A glutamate sat at the end of a short helix, with a phenylalanine a few residues away on either side: a negative charge in largely oily company. It belonged to our target, a zinc ribbon domain-containing protein from Aminobacterium.

This was the target sequence: MKKVCQNCGMPLEDPSLLGSERNGSLSHDYCIYCYRNGAFEQPRITIDEMIEKCIPFMVAEGFDKEKARQMLSEFLPRLHRWRSH

And this was the starting design, a minibinder of 93 residues: QDDDDDDDDDEEEAREREAAMMFMIRIFMLIMWMRRMMAQGGGKDEFKRFLRRLENMREELEEFAPFFSPDELAIMRRAFRNAKETLRRRISQ

Predicted structure:
């Protein structure tokens, strides 16, 4: 089964990618880049801000800016962190 | 409200396309974090881990390939190749 970070979509197949809870145990829902010590790295970021943060990396690889925004807007809300937003 | 047909082929294709889009986003999130790790002075062990992750995802790309447009595949393959070349260069320093 392919697990992904419920904040950013990072593949979680490697345990070294798992984030951490406050007590030091591994998170099975979030990656180490998004979630450490029981807290999101950017706890107040909105989904729109997350989309805008990600777009330049896709544009640098050749995606059209508006296509990249559309893709992120269609798929990020499916992740647990963003479902209510 | 439910104007949609019971067309199994269209619904299955939509599900497969959706899974392919989720896979594409996973690739770019991995590349984004790779670039951040490099900017923050990551070590060779982490570069090797990213390289193995990218190589493993190559097999998944082939499973999803029929559900991407040619333009999407070209972009992903170029991004994938560039990331692997960058990682190999850093590992070899």
């Amino acid at each position: 089964m392919k697990k992904v970070c419920q904040n950013c979509g990072m593949p979680l197949e490697d345990p070294s990618l798992l984030g951490s809870e406050r007590n030091g145990s591994l998170s099975h829902d979030y990656c180490i880049y998004c979630y450490r010590n029981g807290a999101f790295e950017q706890p107040r970021i909105t989904i729109d801000e997350m989309i805008e943060k990600c777009i330049p990396f896709m544009v640098a690889e050749g995606f059209d800016k508006e296509k990249a925004r559309q893709m992120l807007s269609e798929f990020l809300p499916r992740l647990h962190r963003w479902r209510s937003h | 409200q439910d104007d949609d047909d019971d067309d199994d082929d269209d619904e299955e294709e939509a599900r497969e396309r959706e899974a392919a889009m989720m896979f594409m986003i996973r690739i770019f999130m991995l590349i984004m974090w790779m670039r951040r790790m490099m900017a923050q002075g990551g070590g060779k062990d982490e570069f090797k881990r990213f390289l193995r992750r990218l190589e493993n995802m190559r097999e998944e790309l082939e499973e999803f390939a029929p559900f991407f447009s040619p333009d999407e595949l070209a972009i992903m393959r170029r991004a994938f190749r560039n990331a692997k070349e960058t990682l190999r260069r850093r590992i070899s320093q």

Every structure and binding outcome here was computed, and none was checked by experiment. A script chose the mutations, and each mutant was built on and compared with the best design so far, which I'll call the baseline. Mutations always refer to the binder.

The first mutant carried E46Q and E60I, both in helix 2. The starting design could not be placed reliably on the target, so neither glutamate had known partners. This variant looked like a worse binder than the baseline in the prediction. It had no dependable placement either, which left no contacts to explain the result.

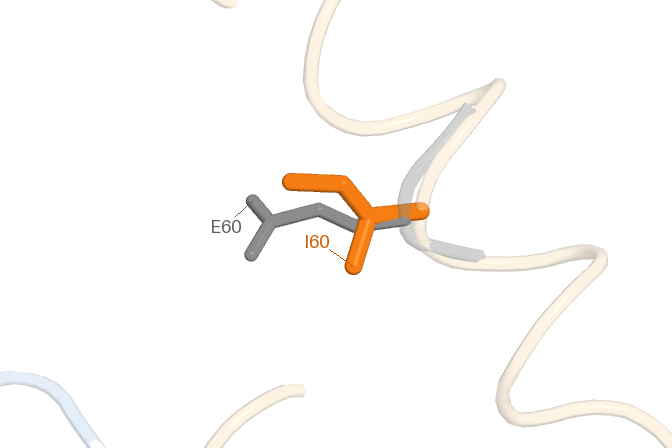
E60I, with the old binder laid onto the new pose and no target residue near enough to draw; in the close-ups, old side chains are gray, new ones orange and target residues blue. Each close-up shows one of several predicted models, with close polar atoms joined by dashes; only those that persist from model to model count as bonds in the text.

M22A shortened a methionine in helix 1, again with no known partners. It was likely a large improvement. The binder now took up a defined position, with A22 against the target's F75. Perhaps the methionine had been too bulky, and a methyl group let the helix lie close to the aromatic ring. This mutant became the baseline.

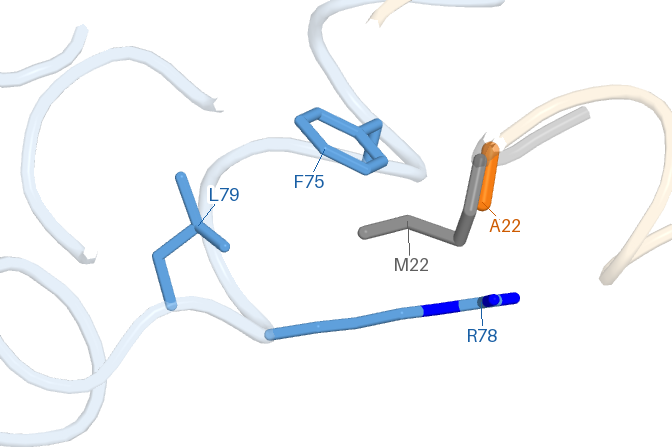
M22A beside target residues F75, R78 and L79.

Next came F28Y and L30I, in helix 1. F28 had rested against the target's M58, E61 and F63, and L30 against its M10 and P11. In this mutant, predicted binding was diminished. Y28 kept M58 and F63 but traded E61 for M71, while I30 had no steady partner. A hydroxyl may have been unwelcome among those mostly nonpolar neighbors, or the branched isoleucine may have fitted the loop less well; the pair could not tell us which.

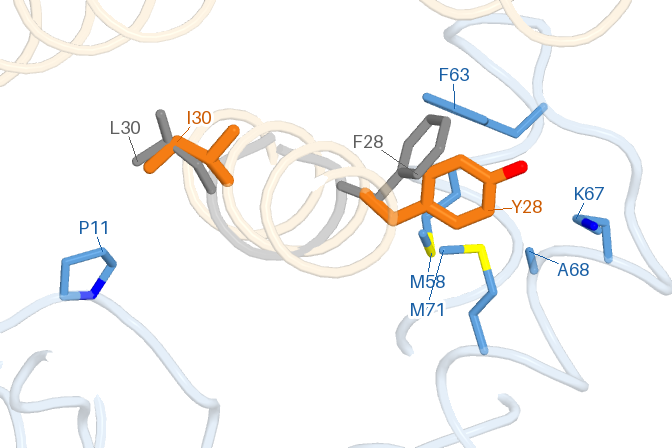
F28Y and L30I, with the old binder laid onto the new pose, near target residues P11, M58, F63 and M71.

F50L, in helix 2, came with R78K, in helix 3. F50 had only grazed the target's L17 and Y33, and the binder's R78 had brushed the target's E61 and G62. Introducing the pair greatly decreased the predicted affinity. The binder could no longer be placed with confidence, a bigger effect than such faint contacts explained.

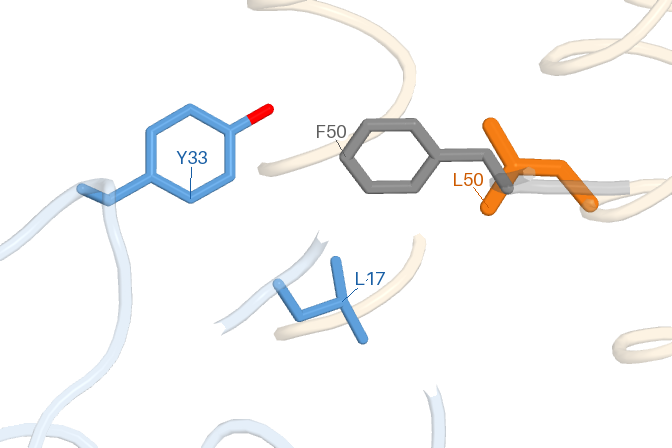
F50L beside target residues L17 and Y33.

R17V and R49H replaced two arginines. R17, in helix 1, had sat near the like charge of the target's K67, and R49, in helix 2, had leaned on the target's S16 and hydrogen-bonded to it. The variant was modelled as a worse binder than the baseline. V17 held no steady contact, and H49 only skimmed the target's D14. Losing the hydrogen bond may have outweighed any relief from repulsion.

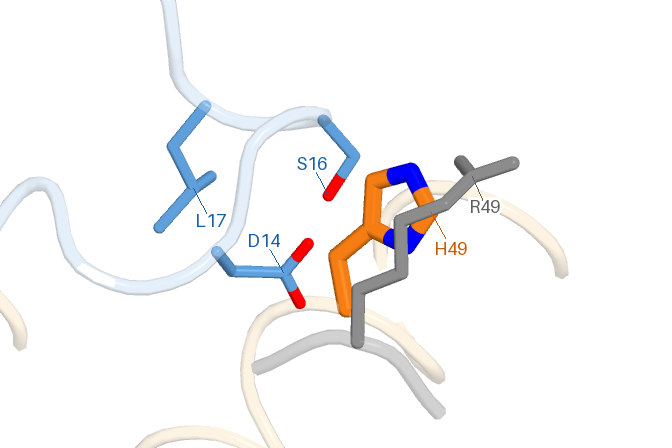
R49H with target residues D14, S16 and L17.

Then came R26Y, in helix 1, with N56D, in helix 2. R26 had lain against the target's V4 and P11, while N56 had no lasting partner. The pair was likely a setback. Yet Y26 kept both contacts, reached the target's K2 and hydrogen-bonded to its E13, and D56 stayed clear. Elsewhere, the binder's I25 lost the target's M58, and its M29 and W33 shifted off the target's C8. Local gains may have come at the cost of how the whole helix sat.

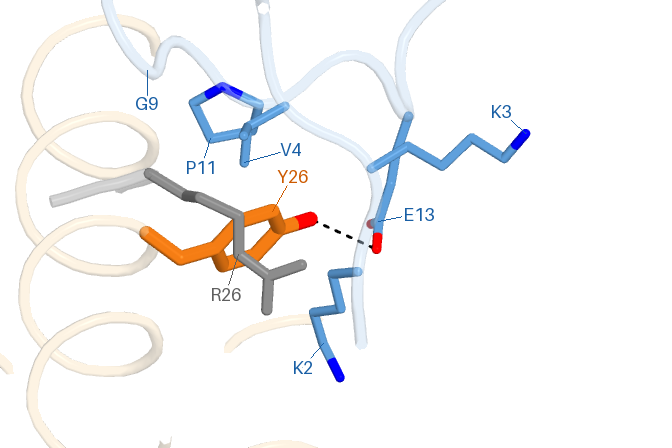
R26Y among target residues K2, V4, P11 and E13.

M32H changed a helix 1 methionine that had packed against the target's F57. Here predicted binding was enhanced. H32 touched the same phenylalanine, and no contacts were gained elsewhere, so the reason was not obvious. One possibility was that a compact ring suited the face of F57 better than a flexible chain. The mutation joined M22A in the baseline.

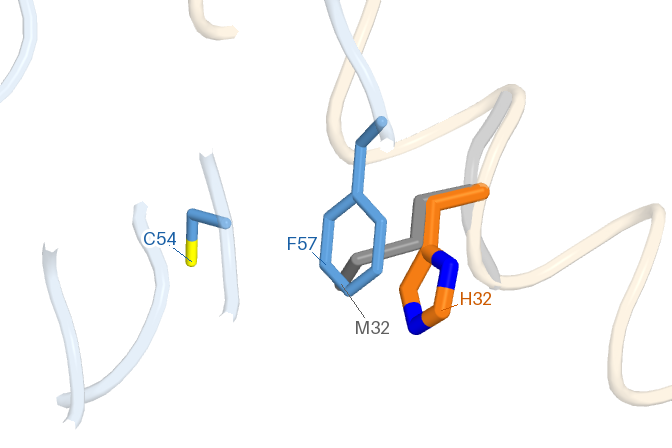
M32H beside target residues C54 and F57.

R26Q returned to the arginine that, in this baseline, touched the target's K2, V4 and P11. Introducing it increased the computed affinity. Q26 kept V4 and P11 and let go of K2. A smaller, neutral side chain plausibly preserved the useful packing without holding a positive charge beside a lysine. Q26 was carried forward.

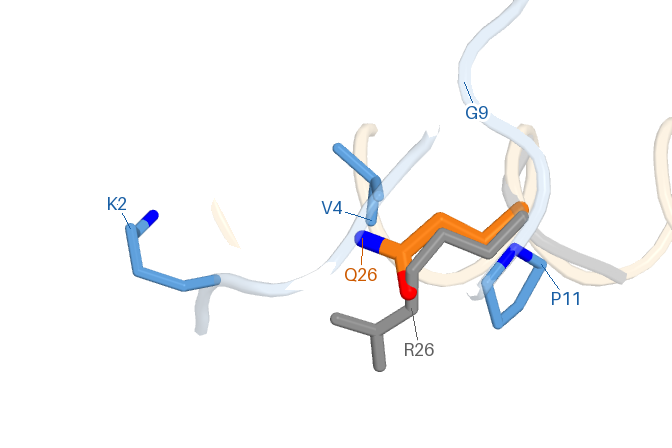
R26Q with target residues K2, V4, G9 and P11.

R35K and R49P came together. R35, in helix 1, had formed a salt bridge with the target's E61, the glutamate we began with, and R49 still had its hydrogen bond to the target's S16. In the model, this variant looked neither better nor worse than the baseline. K35 kept the bridge, and P49 settled against the target's D14 and L17, so new packing may have offset the lost bond. The baseline stayed as it was.

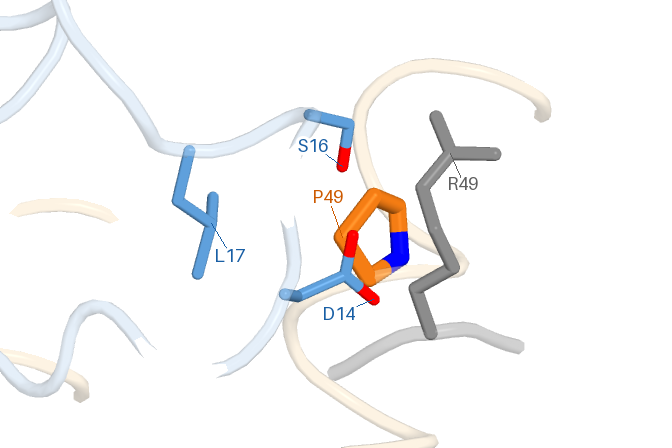
R49P near target residues D14, S16 and L17.

I75L took us to helix 3, where the isoleucine had covered the target's loop residues G62 and F63. It was likely a wash. Leucine covered the same two, which suggested that the exact branching mattered little there. It was not kept.

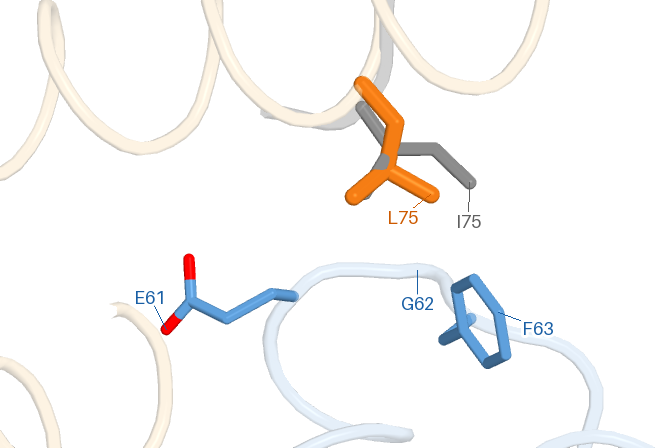
I75L beside target residues E61, G62 and F63.

One turn along that helix, A79R replaced an alanine that had sat against the target's E61. Predicted binding was sharply diminished. Now, R79 still touched E61 and even formed a salt bridge with it, so the contacts alone did not explain the drop. My inference is that helix 3 came close to the target here, and a charge pair could not repay the cost of accommodating so long a side chain.

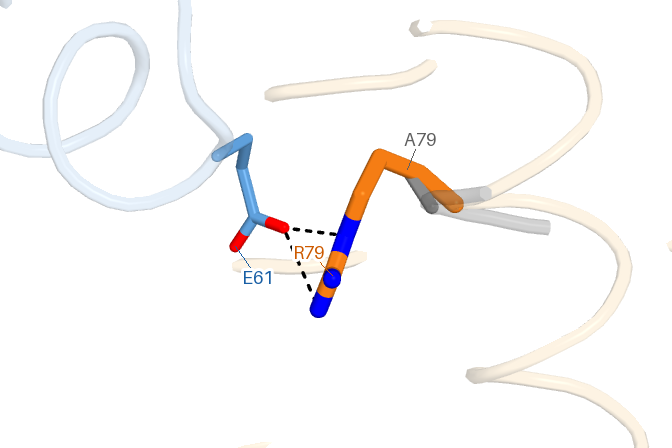
A79R with target residue E61.

F28R put arginine in place of the helix 1 ring that lay among the target's M58, E61 and F63. Introducing it greatly decreased the expected affinity, and the binder lost any reliable placement. Although E61 offered an opposite charge, its neighbors were hydrophobic, and burying a charged group among them was probably too costly.

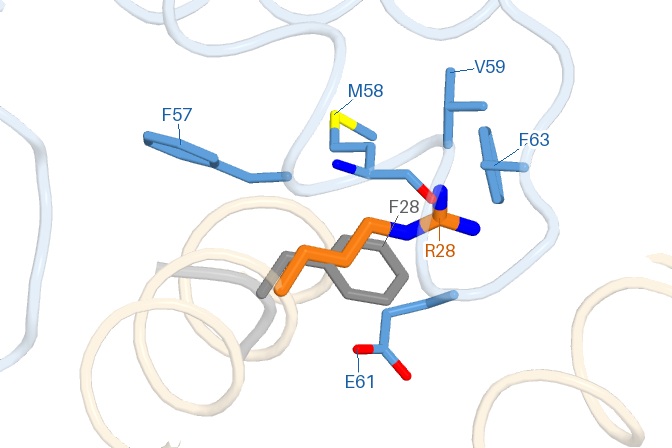
F28R, with the variant laid onto the earlier design's pose, among target residues F57, M58, E61 and F63.

H32R changed the histidine resting on the target's F57. This variant looked like a worse binder than the baseline in the prediction. R32 still reached F57, but it brought its charge near the target's K53, and the binder's M29 lost its own hold on F57. Repulsion was a reasonable suspect, since neither methionine nor a mostly neutral histidine would have faced it.

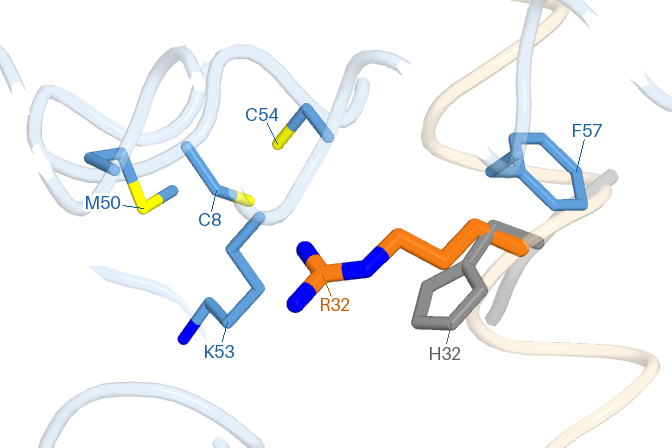
H32R near target residues K53, C54 and F57.

I75V trimmed a carbon from the isoleucine over the target's G62 and F63. It likely made no real difference. Valine reached both residues, so the extra carbon seemed dispensable, and elsewhere the binder's E60 picked up the target's K2. The baseline kept its isoleucine.

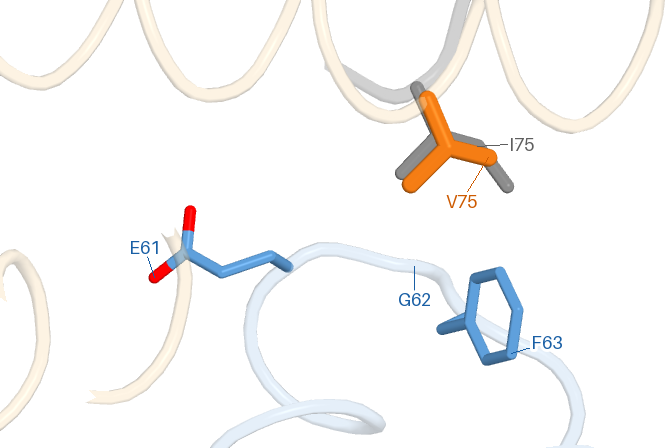
I75V beside target residues E61, G62 and F63.

M29W altered a helix 1 methionine that had spanned two parts of the target, G9 and M10 in a loop and C54 and F57 in a helix. In this mutant, modelled binding was greatly diminished. W29 kept C54 and F57, reached the target's M50 and C8, and hydrogen-bonded to the backbone of C8, but it gave up G9 and M10. The large, rigid ring probably could not follow a crevice that methionine had bent to fit.

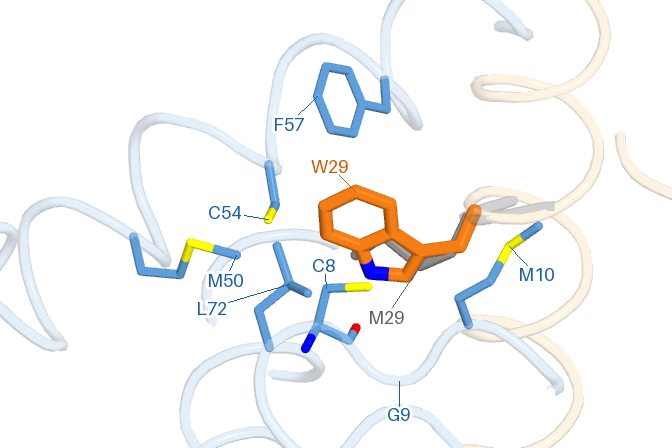
M29W among target residues C8, G9, M10, M50, C54 and F57.

I25M was paired with F28Y, both in helix 1. I25 had nestled against the target's M71, L72 and F75, and F28 against its M58, E61 and F63. Introducing the two decreased the predicted affinity by a wide margin. M25 added M58 to its partners, but Y28 lost F63, as did the binder's E72. Tyrosine at 28 had now appeared in two losing mutants, which cast suspicion on its hydroxyl, though it had not been tested alone.

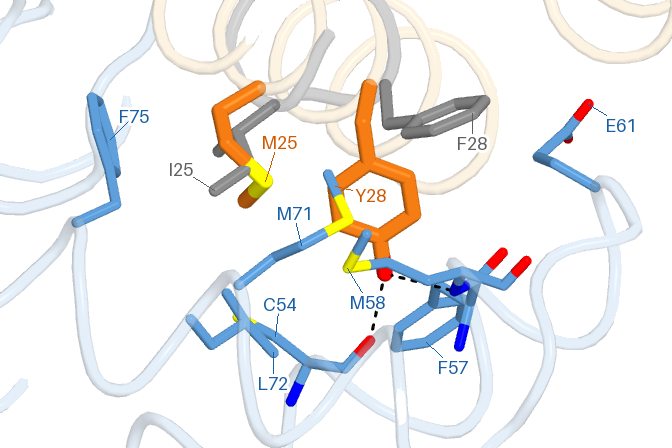
I25M and F28Y with target residues M58, E61, M71, L72 and F75.

R53M, in helix 2, arrived with I75V. R53 had made a salt bridge with the target's E13, and I75 still lay on the target's G62 and F63. The variant was predicted to be a better binder than the baseline. M53 exchanged the bridge for packing on the target's P11 and L17, while V75 kept the isoleucine's partners. Because I75V alone had been neutral on this same baseline, the gain probably came from R53M, with hydrophobic contact worth more here than a charge pair. Both mutations were carried forward.

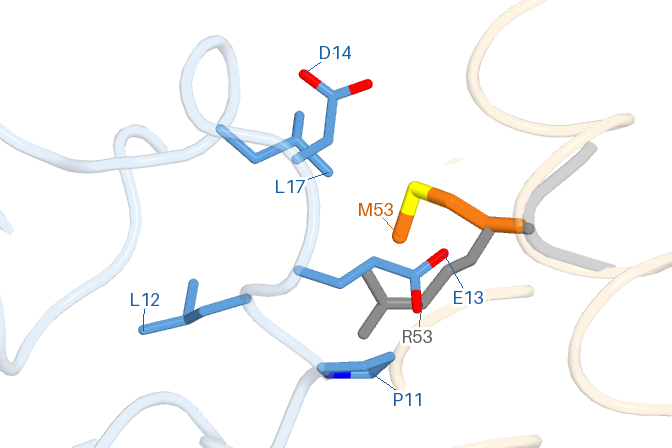
R53M near target residues P11, E13 and L17.

E18D shortened a helix 1 glutamate that had lain along the target's R78 and formed a salt bridge with it. This was likely a wash. D18 kept the bridge, lost the packing and sat near the like charge of the target's E74. Either acid seemed able to serve, and E18 stayed.

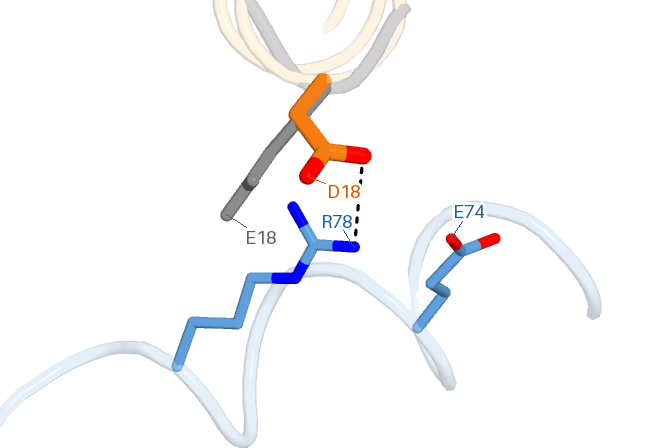
E18D with target residues E74 and R78.

Q26A and F28M revisited two helix 1 positions. Q26 had touched the target's V4 and P11, and F28 its M58, E61 and F63. In this mutant, predicted binding was enhanced. A26 touched only P11, while M28 kept all the phenylalanine's partners. Elsewhere, the binder's M57 regained P11 and its V75 reached E61. A small residue at 26 and a pliable nonpolar one at 28 may have let the helices settle more comfortably, but neither could be credited alone. Both were kept.

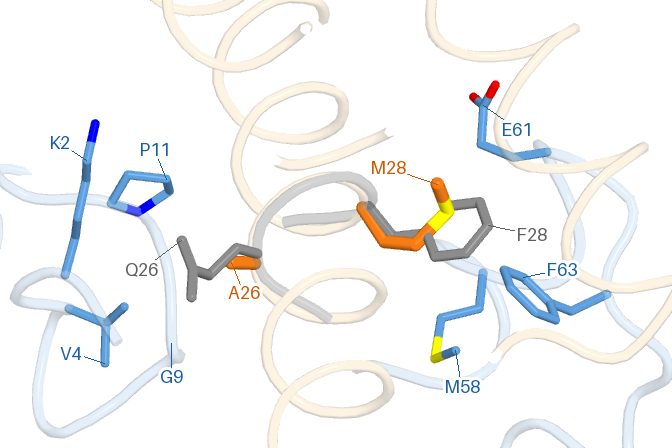
Q26A and F28M among target residues V4, P11, M58, E61 and F63.

That mutant was the best design overall, and this was its sequence: QDDDDDDDDDEEEAREREAAMAFMIAIMMLIHWMRRMMAQGGGKDEFKRFLRMLENMREELEEFAPFFSPDELAVMRRAFRNAKETLRRRISQ

It differed from the start by M22A, R26A, F28M, M32H, R53M and I75V. It was predicted to bind far better, through a confidently modelled interface.

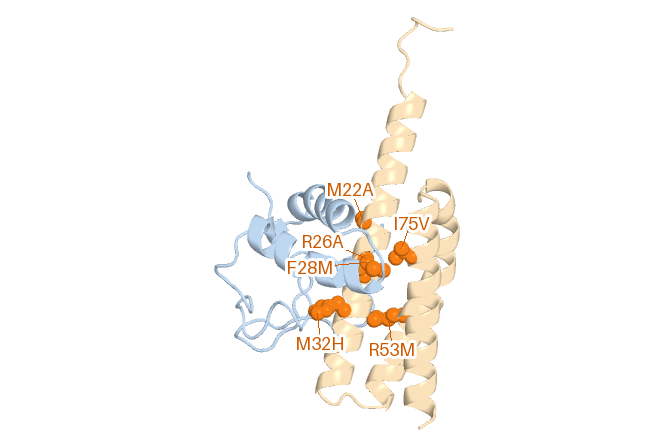
The whole final complex, with the target pale blue, the binder pale orange and the side chains that differ from the start as orange spheres.

So what did this target want? The predictions favored a largely hydrophobic face on the binder's helix 1. There, M21, M24 and I25 gathered around the target's M71, and I25 also reached its M58, L72 and F75. Position 28 did best with a nonpolar side chain, methionine or phenylalanine, against the target's M58 and F63. Beside the target's F57, the preference was for a flexible methionine at 29 and a histidine at 32, while the binder's L30 and W33 covered the target's loop from C8 to P11. Small residues were favored too: alanine at 22, facing the target's F75, and something small and neutral at 26, facing its P11.

The other helices added nonpolar support, with methionine at 53 against the target's L17, isoleucine, leucine or valine at 75 over its G62 and F63, and alanine at 79 against its E61. Around this core, the binder's E18, R35, R52 and E72 formed modelled salt bridges with the target's R78, E61, D14 and K67, respectively.

The predictions disfavored bulk at 22, tryptophan at 29, arginine at 28 or 79, probably tyrosine at 28, and positive charge at 26 or 32, near the target's lysines. Above all, they favored a close nonpolar fit over an extra hydrogen bond or salt bridge bought with a larger side chain.